# Mutating a nanobody against a Sphingomicrobium DUF4402 domain-containing protein

Target, the DUF4402 domain-containing protein (possibly one domain of it): MQLRNLFATLSLAGALFAAPGEASAQGKSQGAKVKVKVLKPLSLTSLQDLDFGTVAVPTIASPVTISIGQDGTLDCPAPLACSGVAMPALYNVKGSKEAAVIVTIVANDLVNPIDGSRLAFTPDGPDRIQLPNNGNKGLDFAVGGAIRIEPDSSGDYEGTIEVVVDYE

Starting nanobody, numbered sequentially along the chain: QVQLQESGGGLVQAGGSLRLSCAASGNIDGINFMGWYRQAPGKEREFVAGILSNIPLYADSVKGRFTISRDNAKNTVYLQMNSLKPEDTAVYYCAAKYRNSRDAYWGQGTQVTVSS

The two are predicted to dock like this:
Amino acid sequence: MQLRNLFATLSLAGALFAAPGEASAQGKSQGAKVKVKVLKPLSLTSLQDLDFGTVAVPTIASPVTISIGQDGTLDCPAPLACSGVAMPALYNVKGSKEAAVIVTIVANDLVNPIDGSRLAFTPDGPDRIQLPNNGNKGLDFAVGGAIRIEPDSSGDYEGTIEVVVDYE
Amino acid sequence: QVQLQESGGGLVQAGGSLRLSCAASGNIDGINFMGWYRQAPGKEREFVAGILSNIPLYADSVKGRFTISRDNAKNTVYLQMNSLKPEDTAVYYCAAKYRNSRDAYWGQGTQVTVSS
């Protein structure tokens, strides 16, 4: 006689009240900023040539230097006499607002095309420009320089200035 | 071709002020410089102040005392002269240049006399 054992075992599952502990997220997330600076192409325009006007040279024993400052001031020492309206060279540079721009200036000696004689010329301009925030008007800047006037110089002299601009 | 008329000269005590005006008329197209030169008796004409394109330019001797300005509607430049000295006594000439021209155009001049 097989007696089937019916034991109803009522297990009272003790619900231990686990404190609601949040499982801490194991991943980490961190943003990084994406940064880029995009610069406008530089634009350089010549507005005025450098012009020393007319220089009267008496008999001199040694060279005499004349100069035009970046402020347009003509320095014409005795015994030389300068006349006319001297002008610095003038340029406009445009680019990204508030950007720094490096200015490089290269020049040649002045040459009298009739007789091939030369006068030494040294340009005087800025090395660096800070572009303003002015709605793309850019910045005007001036370039002067110095000419070493040699004894017995005469005639018309001309040369060139090359101005190069780059972002810093 | 441009005509220049100066005004505003006169006699003033040292430390005083004057304002010169130069009105341009006639062919003003292509002018990129207007400014002031002065000539004292027995001296060469010398630069004082001017405007090249949009840049004001000053001789060292007048920096901080003189101010150049322009009214484009009237085609007129002004020279405000403050803290005048006897050494500023001269005939003041207005000059104009067309862009890259070698020639300058001159007004008839206006006398400024600064007494001590």

All structures and outcomes here come from computed predictions, not measurements.

## Round 1: N32D/L52V/R99V

Problem: Does predicted binding get worse or better with N32D/L52V/R99V?

Solution: Worse, most likely. In the starting design, binder Asn32 in CDR1 hydrogen-bonds to target Gln48, while binder Leu52 in CDR2 rests against target Gln48, Met87, Pro88 and Leu90. Binder Arg99 in CDR3 grazes target Leu47 and Gln48. The variant cannot be placed reliably on the target, so its contacts offer no explanation. The starting design remains the current lead.

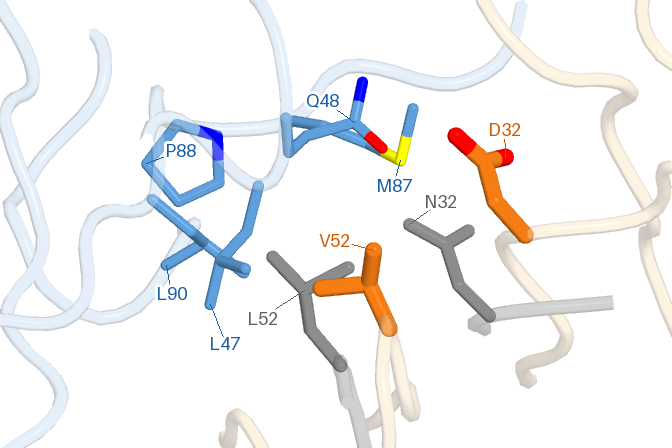
L52V and N32D near target Leu47, Gln48, Met87, Pro88 and Leu90, with old side chains gray, new ones orange and target residues blue. Only one of the repeated predictions is pictured each time, with dashes for its possible hydrogen bonds; the text counts only contacts that most of the models share.

## Round 2: N32M/I55K/R99Y

Problem: Relative to the current lead, is N32M/I55K/R99Y predicted to bind more tightly or more loosely?

Solution: More loosely. Methionine removes the binder amide that bonds to target Gln48, and lysine puts a charge where binder Ile55 in CDR2 lay against target Leu90 and Asp140. Either could hurt, as could replacing binder Arg99, but no dependable complex emerges and the three effects cannot be separated.

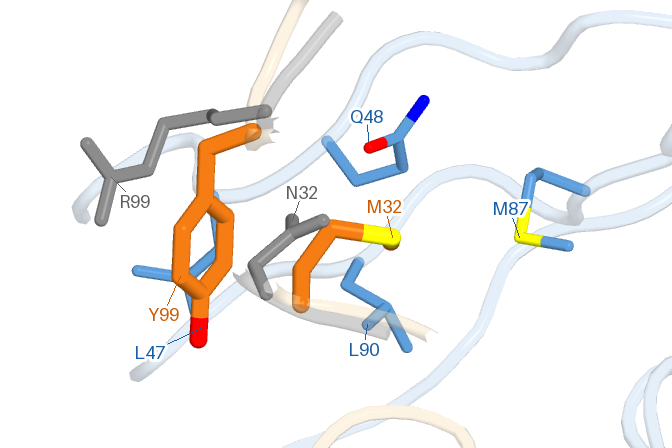
R99Y and N32M with target Leu47, Gln48, Met87 and Leu90.

## Round 3: I55L

Problem: Would ordering I55L give me a better binder than I have now?

Solution: Yes, a far better one is predicted. Binder Ile55 touched target Leu90 and Asp140, whereas Leu55 keeps only the hydrophobic partner, Leu90. Elsewhere, binder Asn32 gains a hydrogen bond to the backbone of target Leu47. Moving the side chain's branch one carbon outward may let the neighboring loops settle more comfortably. I55L is carried forward in the current lead.

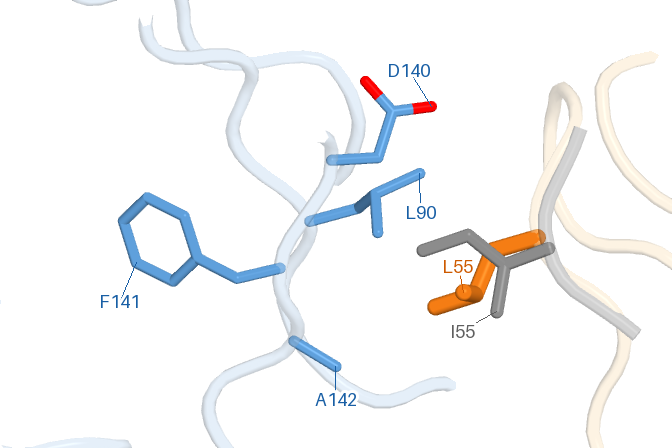
I55L with target Leu90, Asp140, Phe141 and Ala142.

## Round 4: N32F

Problem: Is binding expected to get worse or better with N32F?

Solution: Worse, most likely. Binder Asn32 hydrogen-bonds to target Gln48 and the backbone of target Leu47. Phenylalanine lies against both residues but has no polar group to offer. In this setting, the new packing apparently fails to repay what is lost.

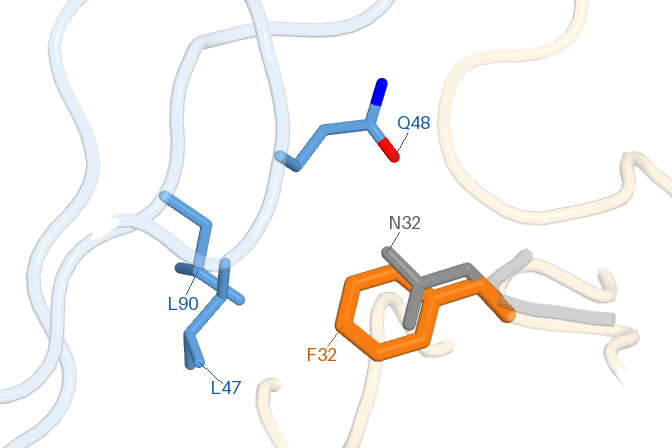
N32F with target Leu47, Gln48 and Leu90.

## Round 5: S101A

Problem: Compared with the current lead, is S101A a tighter or a looser binder?

Solution: Neither; predicted affinity is about the same. Binder Ser101 in CDR3 only brushes target Asp51, and alanine does likewise. The hydroxyl seems to contribute little, and the mutation is not kept.

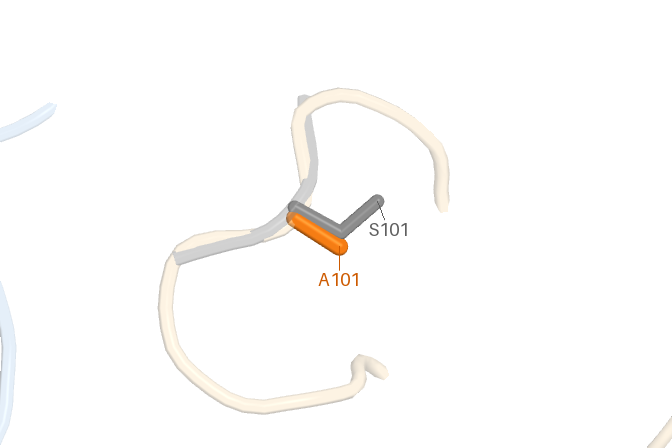
S101A, with no target residue close enough to draw.

## Round 6: I28V/I31L/N32F

Problem: Would I get a better binder by ordering I28V/I31L/N32F?

Solution: No, a worse one is predicted. Binder positions 28 and 31 in CDR1 make no lasting target contact before or after. Binder Phe32 again trades hydrogen bonds for packing against target Leu47 and Gln48. The result resembles N32F alone, suggesting that the two conservative mutations provide no rescue.

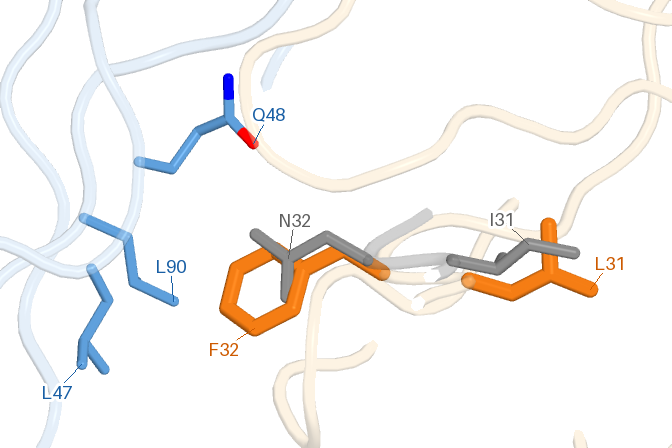
N32F and I31L with target Leu47, Gln48 and Leu90.

## Round 7: L52I/N54G/D103T

Problem: Can you tell whether modelled binding gets worse or better with L52I/N54G/D103T?

Solution: Far worse, most likely. Binder Leu52 sits among target Gln48, Met87, Pro88 and Leu90. By contrast, binder Asn54 in CDR2 just grazes target Asp140, and binder Asp103 in CDR3 has no consistent partner. The altered shape at position 52 is therefore a reasonable suspect, though it is not isolated and the variant's placement is uncertain.

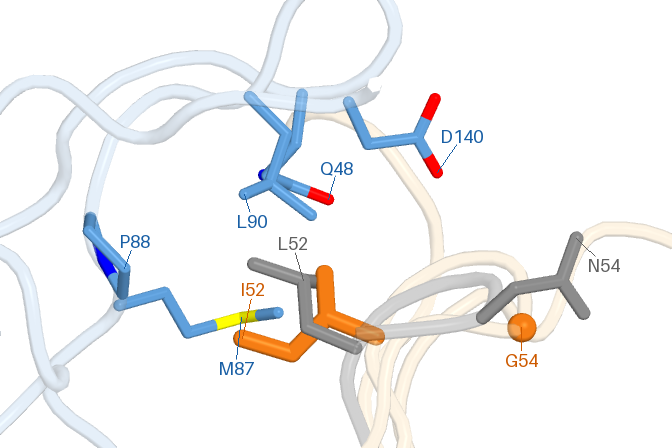
L52I and N54G with target Gln48, Met87, Pro88, Leu90 and Asp140.

## Round 8: S53M/R99L/R102K

Problem: Does S53M/R99L/R102K bind more tightly or more loosely than the current lead?

Solution: Much more loosely, by prediction. In the current lead, binder Arg99 hydrogen-bonds to the backbones of target Ser46 and Leu47, which a leucine side chain cannot do. Binder Ser53 in CDR2 skims target Leu47, Leu90 and Asp140, and binder Arg102 in CDR3 skims target Asp51 and Gly53. Lost bonds or crowding by methionine could be responsible, but there is no trustworthy complex to check.

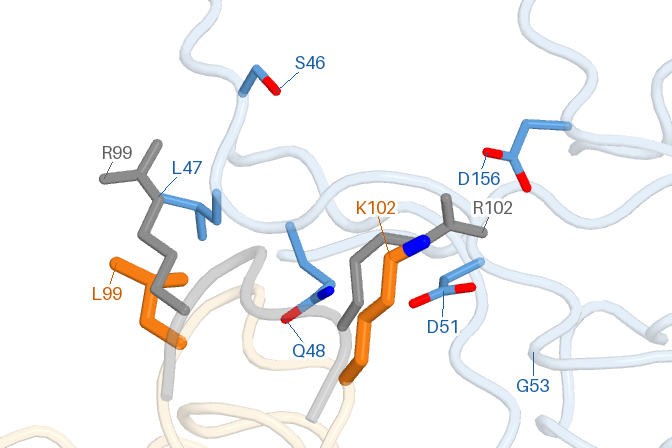
R99L and R102K with target Ser46, Leu47, Gln48, Asp51, Gly53 and Asp156.

## Round 9: D103E

Problem: Would ordering D103E improve on the binder I have?

Solution: No, an equivalent binder is expected. Neither aspartate nor glutamate at binder position 103 steadily engages the target, so a longer side chain with the same charge plausibly matters little. The current lead still carries only I55L.

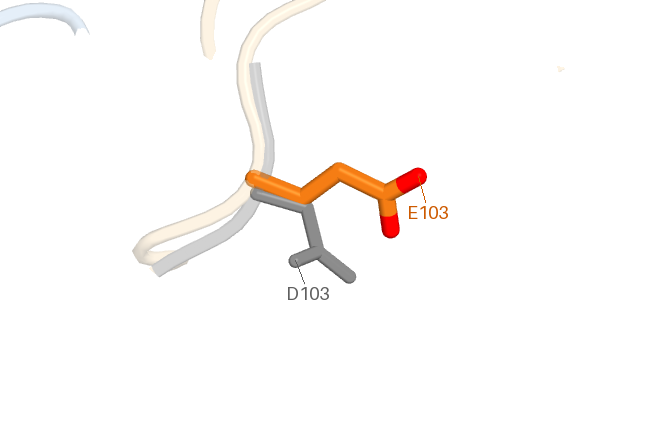
D103E, with no target residue near enough to show.

## Round 10: N32F/L55Y/K97Q

Problem: Does N32F/L55Y/K97Q make predicted binding worse or better?

Solution: Far worse, most likely. Binder Lys97 in CDR3 forms a salt bridge with target Asp51 and a hydrogen bond to the backbone of target Val85. Glutamine keeps only the packing against Val85. Binder Phe32 gives up its predecessor's hydrogen bonds and leans on target Leu47. Binder Tyr55 retains target Leu90, reaches target Ala142 and bonds to the backbone of target Gln70, but these additions apparently do not offset the losses.

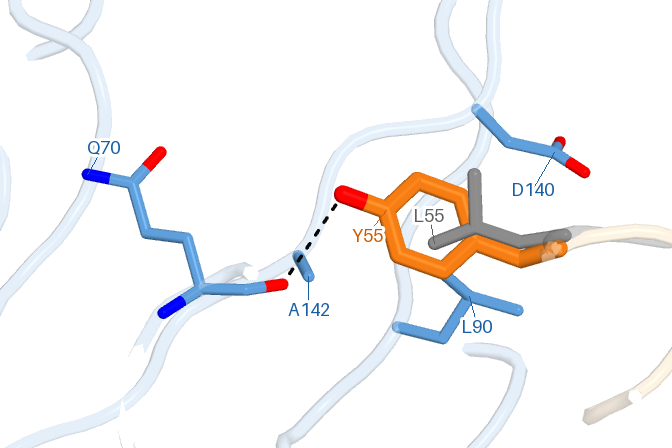
L55Y with target Gln70, Leu90, Asp140 and Ala142.

## Round 11: L55E/L57Y/A59P

Problem: Against the current lead, is L55E/L57Y/A59P tighter or looser?

Solution: Much looser, as modelled. In the binder's CDR2, Leu55 meets target Leu90, Leu57 meets target Asp71 and Pro88, and Ala59 lightly touches target Thr73. Glutamate brings charge to a hydrophobic contact, tyrosine adds bulk and proline constrains the backbone. Any of these might disturb the fit, and the variant has no reliable bound arrangement to distinguish them.

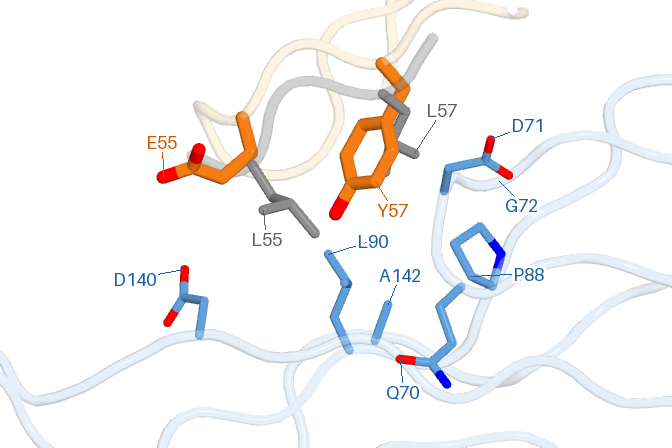
L57Y and L55E with target Gln70, Asp71, Pro88, Leu90 and Asp140.

## Round 12: K97A

Problem: If I order K97A, do I get a better binder?

Solution: No, a far worse one is predicted. Alanine loses the salt bridge to target Asp51, along with the backbone bond and packing at target Val85, leaving a faint touch on target Met87. Binder Asn100 also loses its hydrogen bond to target Gln48. This single mutation isolates binder Lys97, whose reach and positive charge probably help anchor CDR3.

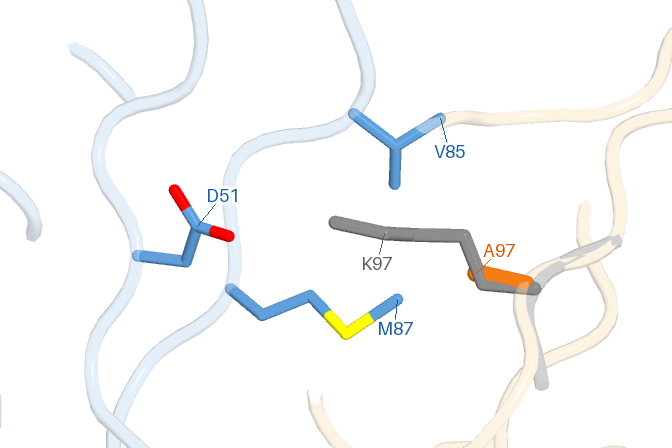
K97A with target Asp51, Val85 and Met87.

## Round 13: N32W

Problem: Should we expect worse or better binding with N32W?

Solution: Far worse, most likely. Like asparagine, binder Trp32 hydrogen-bonds to target Gln48 and the backbone of target Leu47, and it also presses against both. These contacts do not explain the result. The large ring may simply be hard to accommodate here.

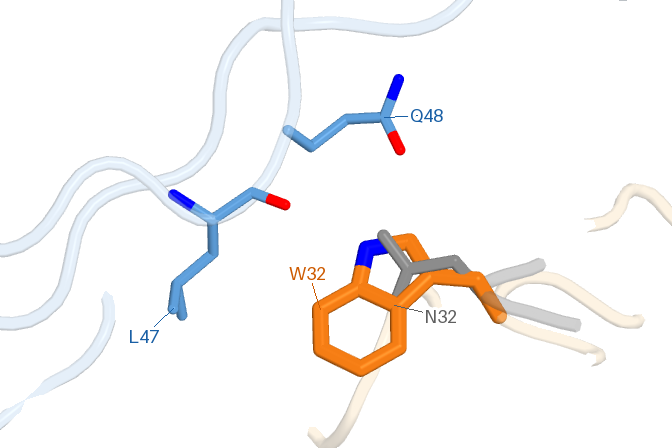
N32W with target Leu47 and Gln48.

## Round 14: L52E

Problem: Relative to the current lead, is L52E a tighter or a looser binder?

Solution: Far looser, in the prediction. Binder Leu52 nestles against target Gln48, Met87, Pro88 and Leu90, while the glutamate variant finds no convincing position on the target. This patch is mostly nonpolar, so it probably favors a well-fitted hydrocarbon over a carboxylate that must shed water to enter.

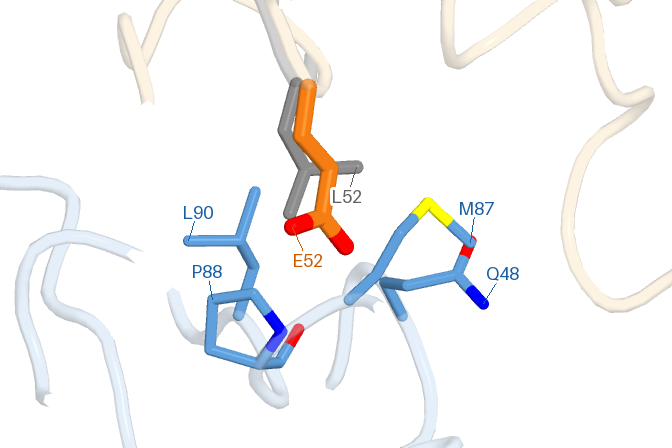
L52E with target Gln48, Met87, Pro88 and Leu90.

## Round 15: N32L/F33Y/A104V

Problem: Would ordering N32L/F33Y/A104V give me a better binder?

Solution: No, a worse one is expected. Binder Leu32 contacts target Leu47 without asparagine's hydrogen bonds. Binder Tyr33 in CDR1 still covers target Val85 and Met87, and binder Val104 in CDR3 still meets Val85. However, the unchanged binder Lys97 loses its salt bridge and backbone bond. Extra bulk around target Val85 may displace it, though no single mutation can be blamed.

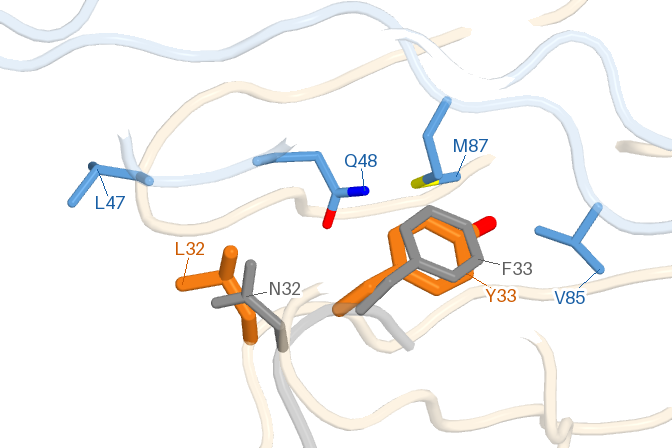
F33Y and N32L with target Leu47, Gln48, Val85 and Met87.

## Round 16: N32F/S53G/Y98K

Problem: Does predicted binding get worse or better with N32F/S53G/Y98K?

Solution: Better, most likely. Binder Phe32 gives up asparagine's hydrogen bonds but now reaches target Leu90 as well as Leu47 and Gln48. Binder Gly53 drops serine's light contacts with target Leu47, Leu90 and Asp140, and binder position 98 in CDR3 has no stable partner either way. The gain comes even though binder Leu57 leaves target Pro88 and binder Lys63 loses its salt bridge to target Asp71.

Since N32F alone fares worse, at least one companion mutation matters. Glycine may make room for the ring, but a contribution from Y98K cannot be excluded. All three join I55L in the current lead.

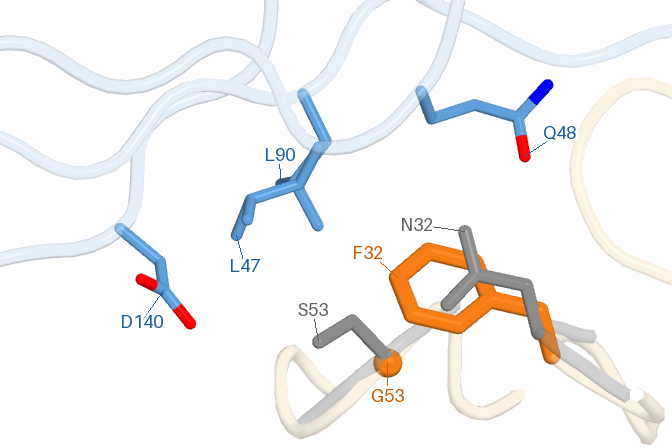
N32F and S53G with target Leu47, Gln48, Leu90 and Asp140.

## Round 17: F32R

Problem: Is F32R tighter or looser than the current lead?

Solution: Much looser, by prediction. Binder Arg32 contacts target Leu47 and bonds to its backbone, but lacks phenylalanine's packing against target Gln48 and Leu90. Elsewhere, the backbone of binder Asn54 bonds to target Asp140, binder Leu55 reaches target Ala142, and binder Lys63 regains its salt bridge. The ring's fit appears to be worth more than these gains.

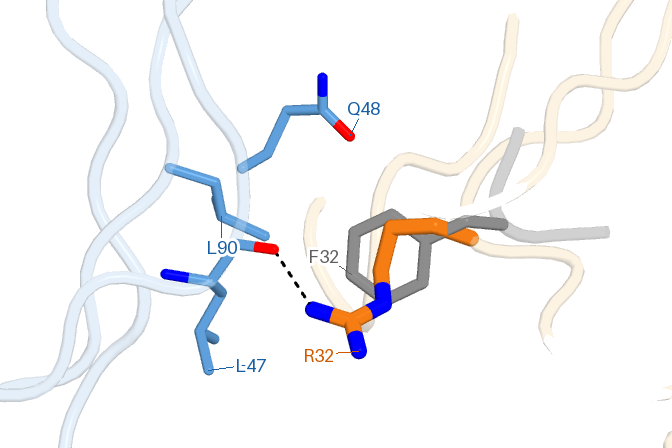
F32R with target Leu47, Gln48 and Leu90.

## Round 18: R99F

Problem: Would ordering R99F give me a better binder than I have now?

Solution: No, a far worse one is predicted. Binder Arg99 lies along target Leu47 and hydrogen-bonds to the backbones of target Ser46 and Leu47, whereas phenylalanine merely brushes target Leu47 and Gln48. Packing also disappears between binder Leu52 and target Gln48, and between binder Arg102 and target Asp51. This target strand seems to suit a long hydrogen-bond donor, and arginine stays.

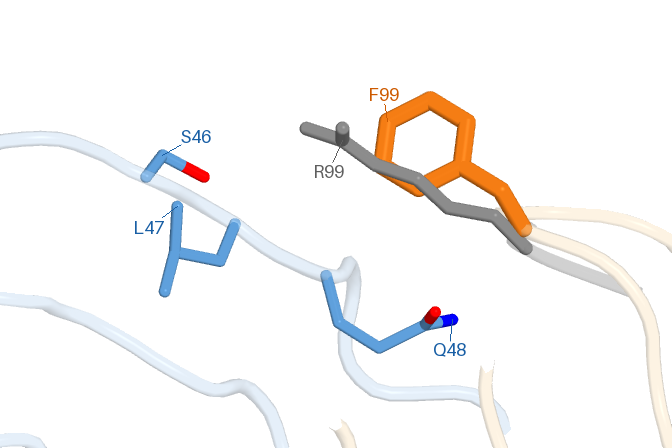
R99F with target Ser46, Leu47 and Gln48.

## The final design: N32F/S53G/I55L/Y98K

The best design overall, predicted to bind far better than the start: QVQLQESGGGLVQAGGSLRLSCAASGNIDGIFFMGWYRQAPGKEREFVAGILGNLPLYADSVKGRFTISRDNAKNTVYLQMNSLKPEDTAVYYCAAKKRNSRDAYWGQGTQVTVSS

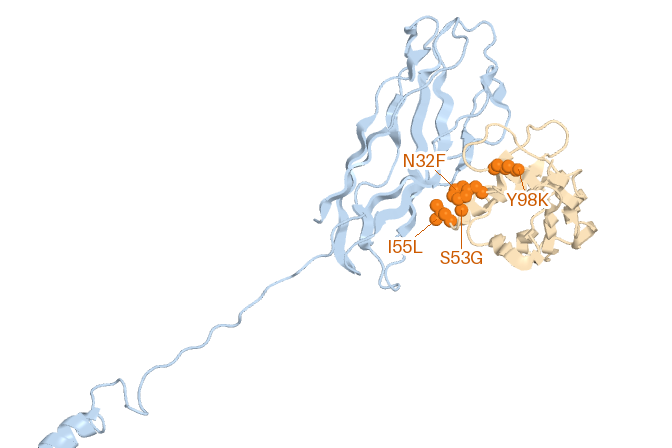
The final complex, with the target pale blue, the binder pale orange and side chains that differ from the start as orange spheres.

## What this target wants

The predictions favor long, positively charged side chains in the binder's CDR3: Lys97 for target Asp51 and the Val85 backbone, and Arg99 for the target's Ser46 and Leu47 backbones. Binder Asn100 adds hydrogen bonds to target Gln48 and Asp49, and binder Arg102 pairs with target Asp51.

Around target Leu90, they favor closely fitted hydrophobic residues, with leucine at binder positions 52 and 55. Phenylalanine at binder position 32 is favored only alongside S53G/Y98K; without them, every tested design that replaces asparagine fares worse. Binder Phe33, Ala104 and the framework residues Tyr37 and Trp106 surround target Val85, although none is tested alone.

The predictions argue against glutamate at binder position 52, tryptophan or arginine at 32, and giving up Lys97 or Arg99. Conservative mutations at the peripheral binder positions 101 and 103 offer no expected gain.